# Stepwise changes to an antibody Fv against a MoaD/ThiS family protein

The target was a MoaD/ThiS family protein from Miltoncostaea: MDDAGIRVSVRLFASLREAAGAGRVELRLPAATPVGAVWSHLPDEVRRHGLPEGVRYALNHEWTLPGAPLRDGDEVALVLPVSGG

The starting Fv, with its heavy chain (HC) and light chain (LC) each numbered sequentially: VH: QVQLVQSGAEVKKPGASVKVSCKASGYTLTEYMINWVRQATGQGLEWMGGMFQDGNMEGYAQKFQGRVTMTTNTAISTAYMELSSLRSEDTAVYYCVRLPLNNRDKPPHSYREPWGQGTLVTVSS VL: QSVLTQPPSASGTPGQRVTISCSGSSSNIGDMSVSWYQQLPGTAPKLLIYSNNKRPSGVPDRFSGSKSGTSASLAIGGLQSEDEADYYCAASNPTFYPLTVFGGGTRLTVL

Modelled complex:
Amino acid sequence: MDDAGIRVSVRLFASLREAAGAGRVELRLPAATPVGAVWSHLPDEVRRHGLPEGVRYALNHEWTLPGAPLRDGDEVALVLPVSGG
Amino acid sequence: QVQLVQSGAEVKKPGASVKVSCKASGYTLTEYMINWVRQATGQGLEWMGGMFQDGNMEGYAQKFQGRVTMTTNTAISTAYMELSSLRSEDTAVYYCVRLPLNNRDKPPHSYREPWGQGTLVTVSS
Amino acid sequence: QSVLTQPPSASGTPGQRVTISCSGSSSNIGDMSVSWYQQLPGTAPKLLIYSNNKRPSGVPDRFSGSKSGTSASLAIGGLQSEDEADYYCAASNPTFYPLTVFGGGTRLTVL
């Protein structure tokens, strides 16, 4: 992977989708940015109320953990929990 | 070898609670999720909920919300599912299972996605 | 009333190829990967296929999976009598995380 940034598409659901005014946000990120770090690169209007507690991540349509490294062309979904425990 | 071993069969009356245990062994990884799935006799599989072994909750199926509690005791690598206010339609085999998870830095653990042997819970009056 | 629809039964003779379908929606199969489980009579299910088309260690290569749009398919080639079992597809729904949905199951009979 070259040291140039990577392009990542972020899918947003529920209140995050509403805040963004779209279901998808395109980002340029440093190479090997972990999945969980995409939050800090989202627009201010999406981040306004802080990271929702218990958010979960899907990477290229499969559940993942926040430490997984991103690659160019990846798609990340930020999924909000329906219920807590 | 990787194993999930569940507690024994239970017979309960309507209105009671049952708590099923699931002991994990053969794992050195702490980042996986235990799910609970039940199956009534002659019926299909029904997902109930899931939780990470470190005690972080993932959620319950809406049908069971308010009646089910899933917990872990990480010191003894054991997960628990408690279902309250039992009814006759809760008669089923209850399984703990490690469902597939994609973790790019670690090989997918779906090769080691065991199911417990199942725990029959019979609810009858 | 499974969210994922499977035929309730399938059959074949030894040596044949059998296909089991799994129909879902854009919010599950269309959006998340598919797994397949085999349940032999009187036993717990076991993982047969994950990530749409990958086999865990110990699953023969005559089992294969595929996905197109909102549908998935399990194919069993070179059918054997020990393949007589119930087969379930599964997928997650990202709207209700972590919600896993199972198909209603397909009982495969080997004639």

All structures and binding outcomes described here were predicted by computation, not measured.

## Step 1: LC phenylalanine 96 to glycine

This change in CDR-L3 was predicted to be tolerated, with binding about the same. LC Phe96 had made no stable contact with the target, and glycine only grazed target Val82. HC Met57 exchanged its backbone hydrogen bond to target Arg56 for packing. The ring appeared dispensable, and the starting design remained the current lead.

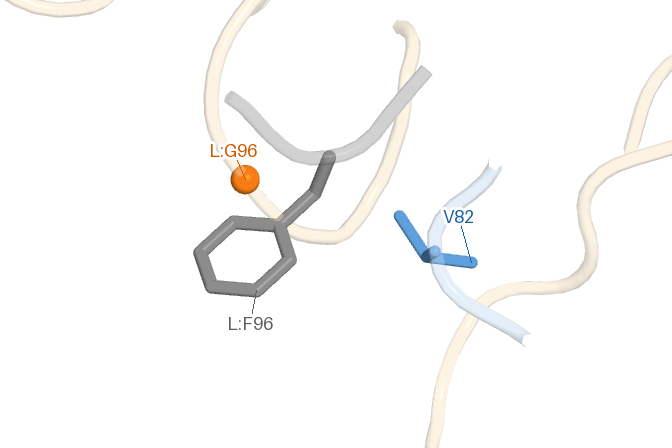
LC phenylalanine 96 to glycine near target Val82, with the old side chain in gray, the new residue in orange and the target in blue. In every panel, a dashed line is a polar contact in that particular model; only those that persist from model to model count as bonds in the text.

## Step 2: HC arginine 104 to tryptophan

Tryptophan at this CDR-H3 position was predicted to be severely damaging and was not kept. HC Arg104 had formed a salt bridge with target Asp74 and a hydrogen bond to the backbone of target Pro69, while packing against Pro69 and the like-charged Arg71. The variant could not be placed reliably on the target, possibly because a bulky, neutral ring could not replace those polar links.

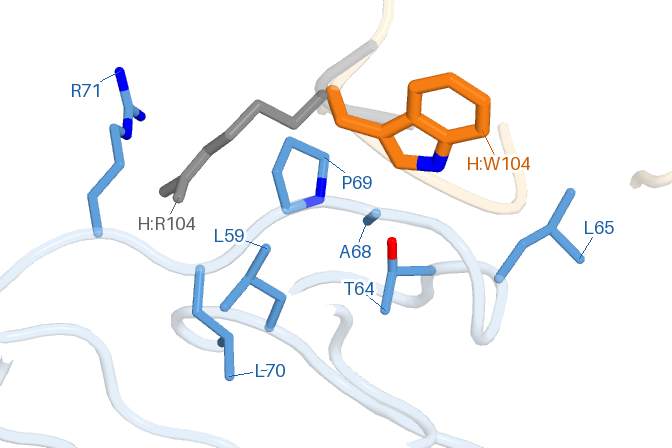
HC arginine 104 to tryptophan, with target residues including Leu59, Pro69 and Arg71.

## Step 3: LC tyrosine 97 to methionine

Predicted binding was essentially unchanged by this CDR-L3 change. LC Tyr97 had only brushed target Pro81 and Val82, whereas methionine packed against Val82. Elsewhere, HC Met57 lost its backbone hydrogen bond to target Arg56, and HC Arg104 its packing against target Pro69. The current lead was retained.

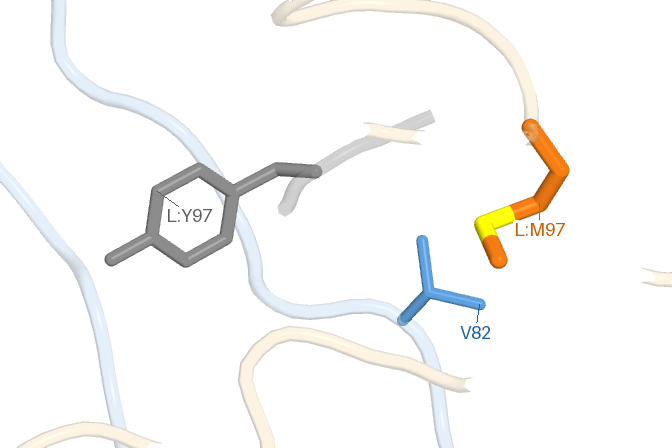
LC tyrosine 97 to methionine beside target Val82, with the old binder overlaid on the new pose.

## Step 4: LC aspartate 31 to tyrosine

With tyrosine at this CDR-L1 position, the Fv was predicted to bind more tightly and became the current lead. LC Asp31 had formed a salt bridge with target Arg11 and hydrogen bonds to target His61. Tyrosine kept only the backbone bond to His61, but it packed against target Arg11, His61, Glu75 and Ala77 and hydrogen-bonded to Glu75. Broad packing combined with a new polar link apparently outweighed the lost charge pair.

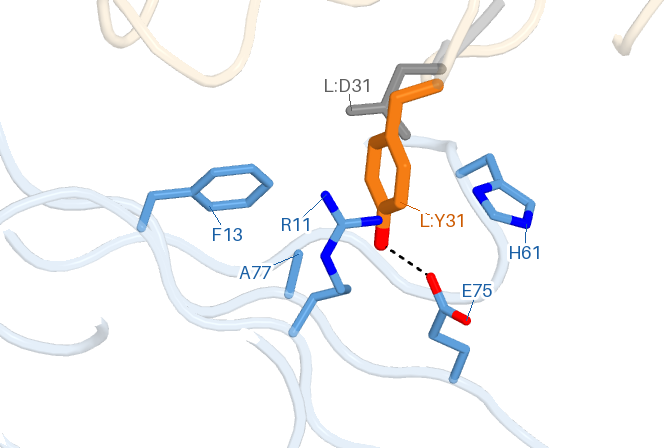
LC aspartate 31 to tyrosine among target Arg11, Phe13, His61, Glu75 and Ala77.

## Step 5: HC aspartate 105 to tyrosine, LC serine 92 to arginine and LC phenylalanine 96 to methionine

Together, these changes were predicted to be highly damaging and were dropped. In the current lead, HC Asp105 lightly touched target Pro69, LC Phe96 lay against target Val82, and LC Ser92 both packed against and hydrogen-bonded to target Trp63. No dependable pose emerged for the variant. Arginine may have crowded Trp63, but its effect was not isolated.

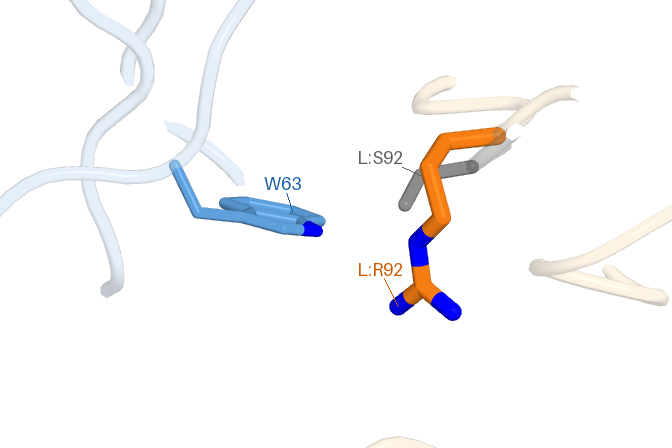
LC serine 92 to arginine beside target Trp63.

## Step 6: HC phenylalanine 52 to serine

This CDR-H2 variant was predicted to bind more weakly and was set aside. HC Phe52 had packed against target Arg56, whereas serine made no lasting contact. LC Tyr97 also lost the hydrogen bond it made to Arg56 in the current lead. Aromatic rings pair well with arginine, and serine was probably too small to substitute.

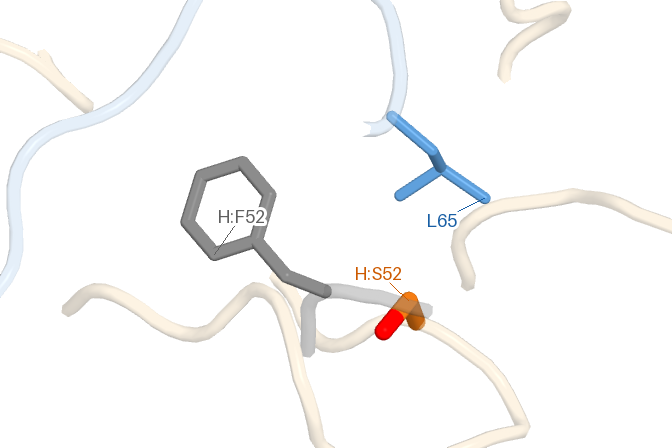
HC phenylalanine 52 to serine near target Leu65, with the old binder overlaid on the new pose.

## Step 7: HC asparagine 102 to tyrosine

Tyrosine was predicted to be tolerated here in CDR-H3, without displacing the current lead. It gave up asparagine's hydrogen bond to the backbone of target Leu59 and extended the packing from target Glu62 to Leu59 and Thr64. Backbone hydrogen bonds with target Trp63 and Thr64 persisted, which may explain the tolerance. Contacts elsewhere were both gained and lost.

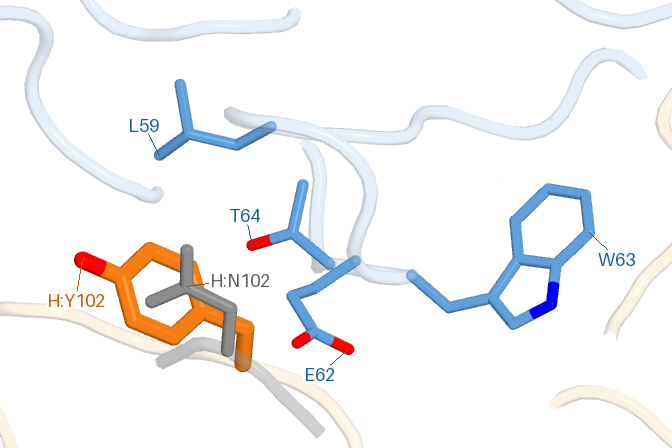
HC asparagine 102 to tyrosine with target Leu59, Glu62, Trp63 and Thr64.

## Step 8: LC tyrosine 31 to asparagine, LC phenylalanine 96 to tyrosine and LC tyrosine 97 to asparagine

Weaker binding was predicted for this combination, which was not kept. LC Asn31 hydrogen-bonded to target Arg11 and packed against Phe13, but lacked tyrosine's wider packing and its bond to target Glu75. LC Tyr96 lost contact with target Val82, while LC Asn97 met Val82 in place of target Arg56 and Pro81. The losses at LC position 31 were a plausible cause, though any of the changes could have contributed.

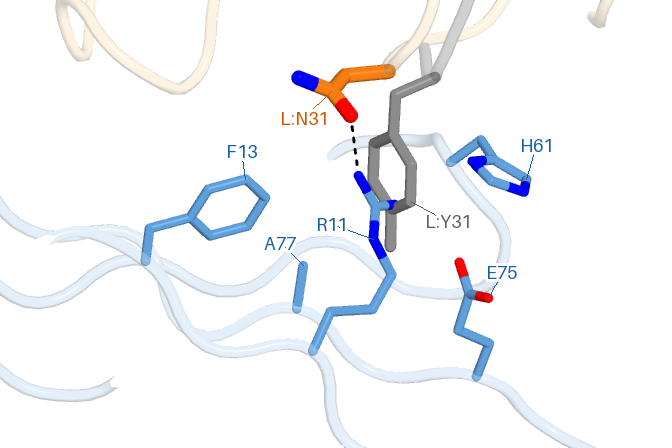
LC tyrosine 31 to asparagine among target Arg11, Phe13, His61, Glu75 and Ala77.

## Step 9: LC tyrosine 97 to tryptophan

The larger ring was predicted to be neutral for binding, so the current lead stood. Tryptophan lost tyrosine's hydrogen bond to target Arg56 but still packed against Arg56 and Pro81. It added packing against target Trp63 and Val79 and backbone hydrogen bonds with target Leu80 and Val82. The contacts did not explain why this richer interface brought no gain.

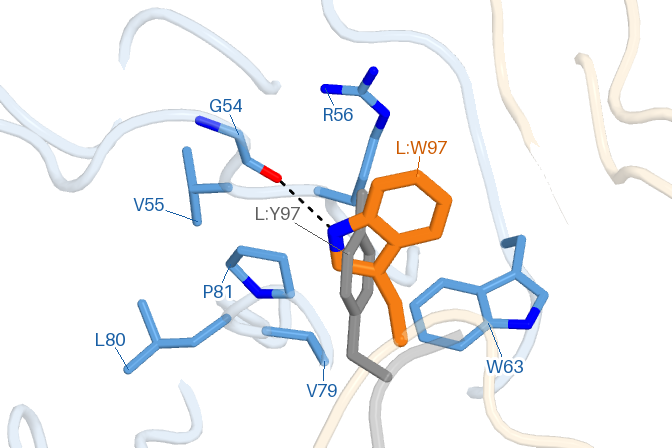
LC tyrosine 97 to tryptophan, with target residues including Arg56, Trp63, Val79, Leu80 and Pro81.

## Step 10: LC tyrosine 31 to phenylalanine

Removing the hydroxyl was predicted to be damaging, and tyrosine was retained. Phenylalanine packed against target Arg11, Phe13 and Ala77 and kept the backbone bond to target His61. However, it lost the hydrogen bond to target Glu75 and the packing against Glu75 and His61. This suggested that the hydroxyl both supplied a polar link and helped position the ring.

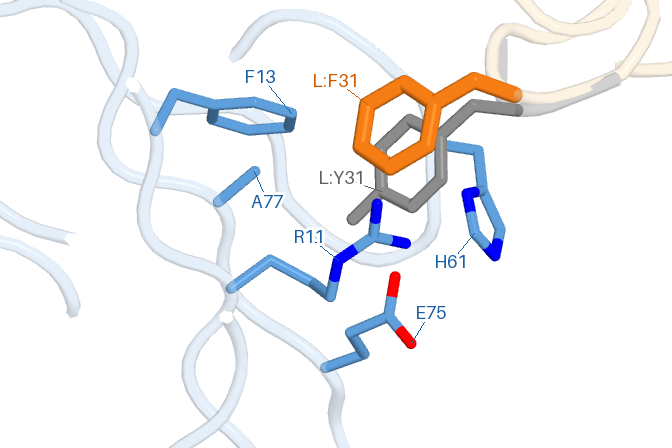
LC tyrosine 31 to phenylalanine among target Arg11, Phe13, His61, Glu75 and Ala77.

## Step 11: HC phenylalanine 52 to valine, HC arginine 104 to serine and LC methionine 32 to asparagine

This variant was predicted to bind far more weakly and was discarded. Its position on the target was uncertain, leaving its contacts unknown. The changes removed the HC ring against target Arg56, the HC charge paired with target Asp74, and the LC methionine lying across target Ala58, His61, Glu62 and Trp63. Their separate costs could not be distinguished.

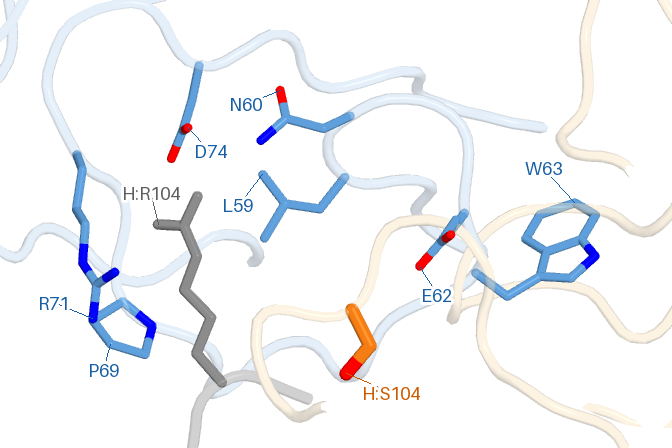
HC arginine 104 to serine near target Pro69, Arg71 and Asp74, with the variant overlaid on the earlier design's pose.

## Step 12: HC asparagine 102 to leucine, LC tyrosine 31 to arginine and LC phenylalanine 96 to threonine

These changes were predicted to be severely damaging and were not carried forward. No reliable pose was obtained. Leucine could not supply the side-chain hydrogen bond from HC Asn102 to target Leu59, and threonine removed the LC ring against target Val82. LC Arg31 would also have put a positive charge near target Arg11, although repulsion was only one possible cause.

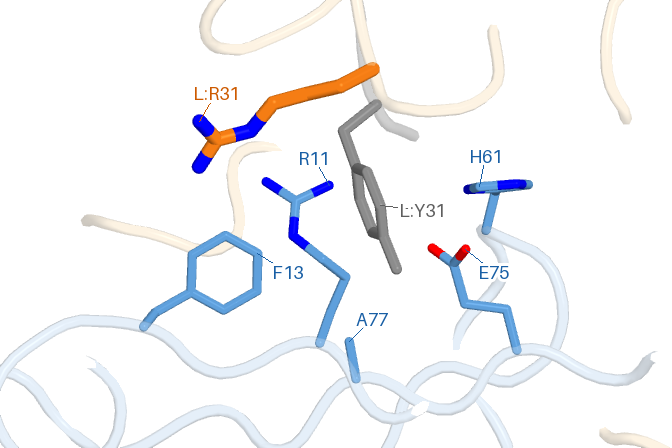
LC tyrosine 31 to arginine near target Arg11, His61 and Glu75, with the variant overlaid on the earlier design's pose.

## Step 13: LC asparagine 93 to aspartate

This CDR-L3 change was predicted to be advantageous and joined LC Tyr31 in the current lead. Neither asparagine nor aspartate contacted the target consistently. Elsewhere, LC Ser33 gained a hydrogen bond to target Glu62 and LC Pro94 gained packing against target Val79, while HC Arg104 lost packing against target Leu59 and LC Phe96 against target Val82. The benefit may have been indirect, as the contacts offered no clear explanation.

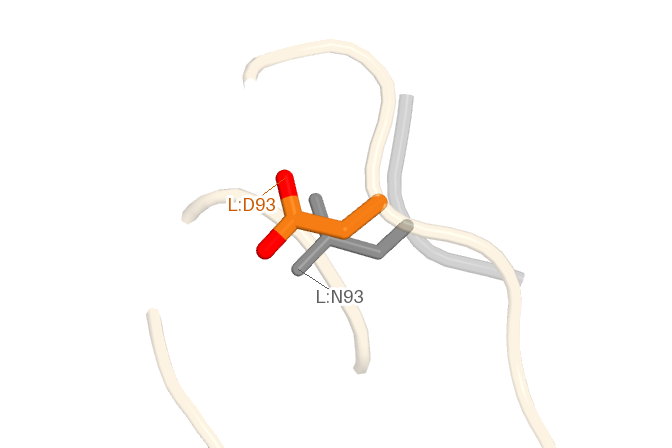
LC asparagine 93 to aspartate, with no target residue close enough to be drawn.

## Step 14: LC methionine 32 to phenylalanine

With phenylalanine at this CDR-L1 position, the Fv was predicted to bind more weakly, so methionine stayed. In the current lead, LC Met32 packed against target His61 and Trp63, but the ring reached only Trp63. The pose shifted, and LC Pro94 lost its packing against target Phe13. A flexible side chain probably fitted this surface better than a rigid ring.

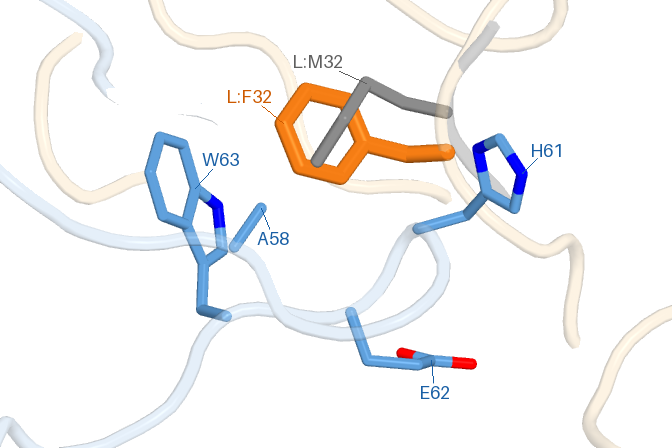
LC methionine 32 to phenylalanine with target Ala58, His61, Glu62 and Trp63.

## Step 15: HC glycine 50 to aspartate, LC phenylalanine 96 to glycine and LC tyrosine 97 to aspartate

Tighter binding was predicted, and all three changes entered the current lead. In CDR-H2, HC Gly50 had only grazed target Arg56, whereas aspartate formed a salt bridge with it. LC position 96 had no stable contact before or after, LC Asp97 gave up tyrosine's packing against target Pro81, and LC Ser33 lost its bond to target Glu62. The salt bridge offered a plausible explanation, but no variant tested it alone.

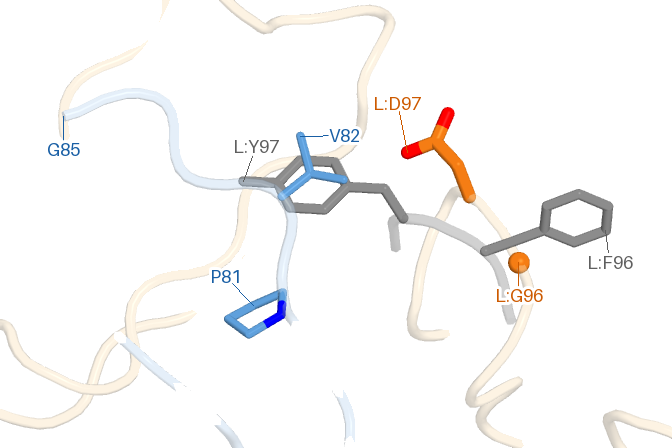
LC tyrosine 97 to aspartate and LC phenylalanine 96 to glycine near target Pro81, Val82 and Gly85.

## Step 16: LC methionine 32 to phenylalanine, LC aspartate 97 to tyrosine and LC leucine 99 to proline

This set was predicted to be strongly damaging and was rejected. LC Phe32 kept methionine's packing against target Ala58 and Trp63 but lost His61 and Glu62. LC Pro99 kept leucine's contact with target Trp63 but lost Arg56, and LC Thr95 no longer packed against target Phe13. New packing by LC Tyr97 against target Gly54, Pro81 and Val82 evidently did not compensate. The result agreed with step 14, though proline may also have strained CDR-L3.

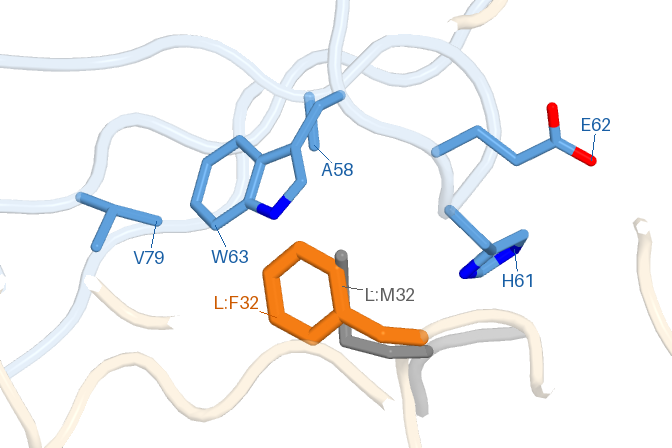
LC methionine 32 to phenylalanine with target Ala58, His61, Glu62, Trp63 and Val79.

## Step 17: LC proline 94 to serine

The serine variant was predicted to bind more weakly and was not adopted. LC Pro94 had packed against target Phe13 and Val79. Serine reached only Phe13, and neighbouring LC Thr95 lost its own packing there. Proline probably provided both a nonpolar surface and a constraint on the shape of CDR-L3.

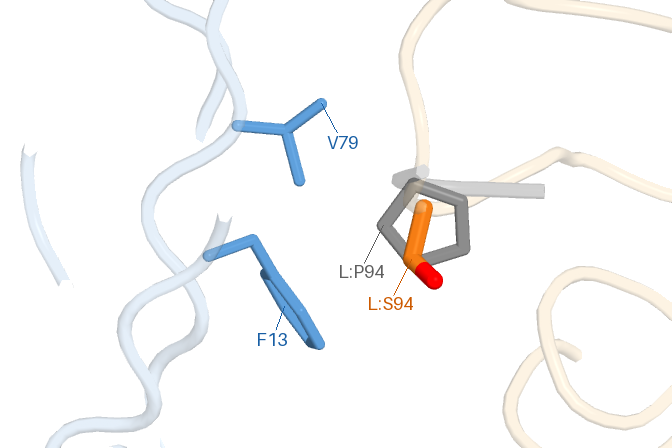
LC proline 94 to serine beside target Phe13 and Val79.

## The final design

The best design overall came from step 15: VH: QVQLVQSGAEVKKPGASVKVSCKASGYTLTEYMINWVRQATGQGLEWMGDMFQDGNMEGYAQKFQGRVTMTTNTAISTAYMELSSLRSEDTAVYYCVRLPLNNRDKPPHSYREPWGQGTLVTVSS VL: QSVLTQPPSASGTPGQRVTISCSGSSSNIGYMSVSWYQQLPGTAPKLLIYSNNKRPSGVPDRFSGSKSGTSASLAIGGLQSEDEADYYCAASDPTGDPLTVFGGGTRLTVL

It carried HC glycine 50 to aspartate and four LC changes: aspartate 31 to tyrosine, asparagine 93 to aspartate, phenylalanine 96 to glycine and tyrosine 97 to aspartate. It was predicted to bind far more tightly than the starting Fv, with moderate confidence in the modelled interface.

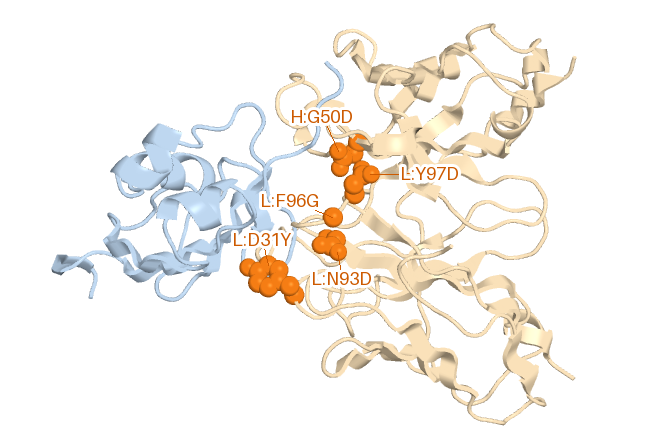
The whole final complex, with the target in pale blue, the binder in pale orange and the side chains that differ from the start as orange spheres.

## What the predictions favored

The modelled interface centred on target His61, Glu62 and Trp63, held by backbone hydrogen bonds from LC Ser33 and HC Asn102 and by packing from LC Met32, LC Ser92 and HC Leu101. On the LC, the predictions favored a hydroxyl-bearing ring at position 31 to reach target Glu75, flexible methionine at 32, and proline at 94 against target Phe13 and Val79. Aspartate at LC 93 helped without direct contact. On the HC, they favored phenylalanine at 52 and charges complementary to the target: arginine at 104 opposite target Asp74 and, on evidence from a combined change only, aspartate at 50 opposite target Arg56.

HC position 102 and LC positions 96 and 97 tolerated the single changes tried, but extra packing brought no predicted gain. The predictions argued against losing the hydroxyl at LC 31, placing phenylalanine at LC 32, putting serine at LC 94 or HC 52, and replacing HC Arg104. Arginine at LC 31 or 92 and proline at LC 99 also warranted caution, although they appeared only in combinations.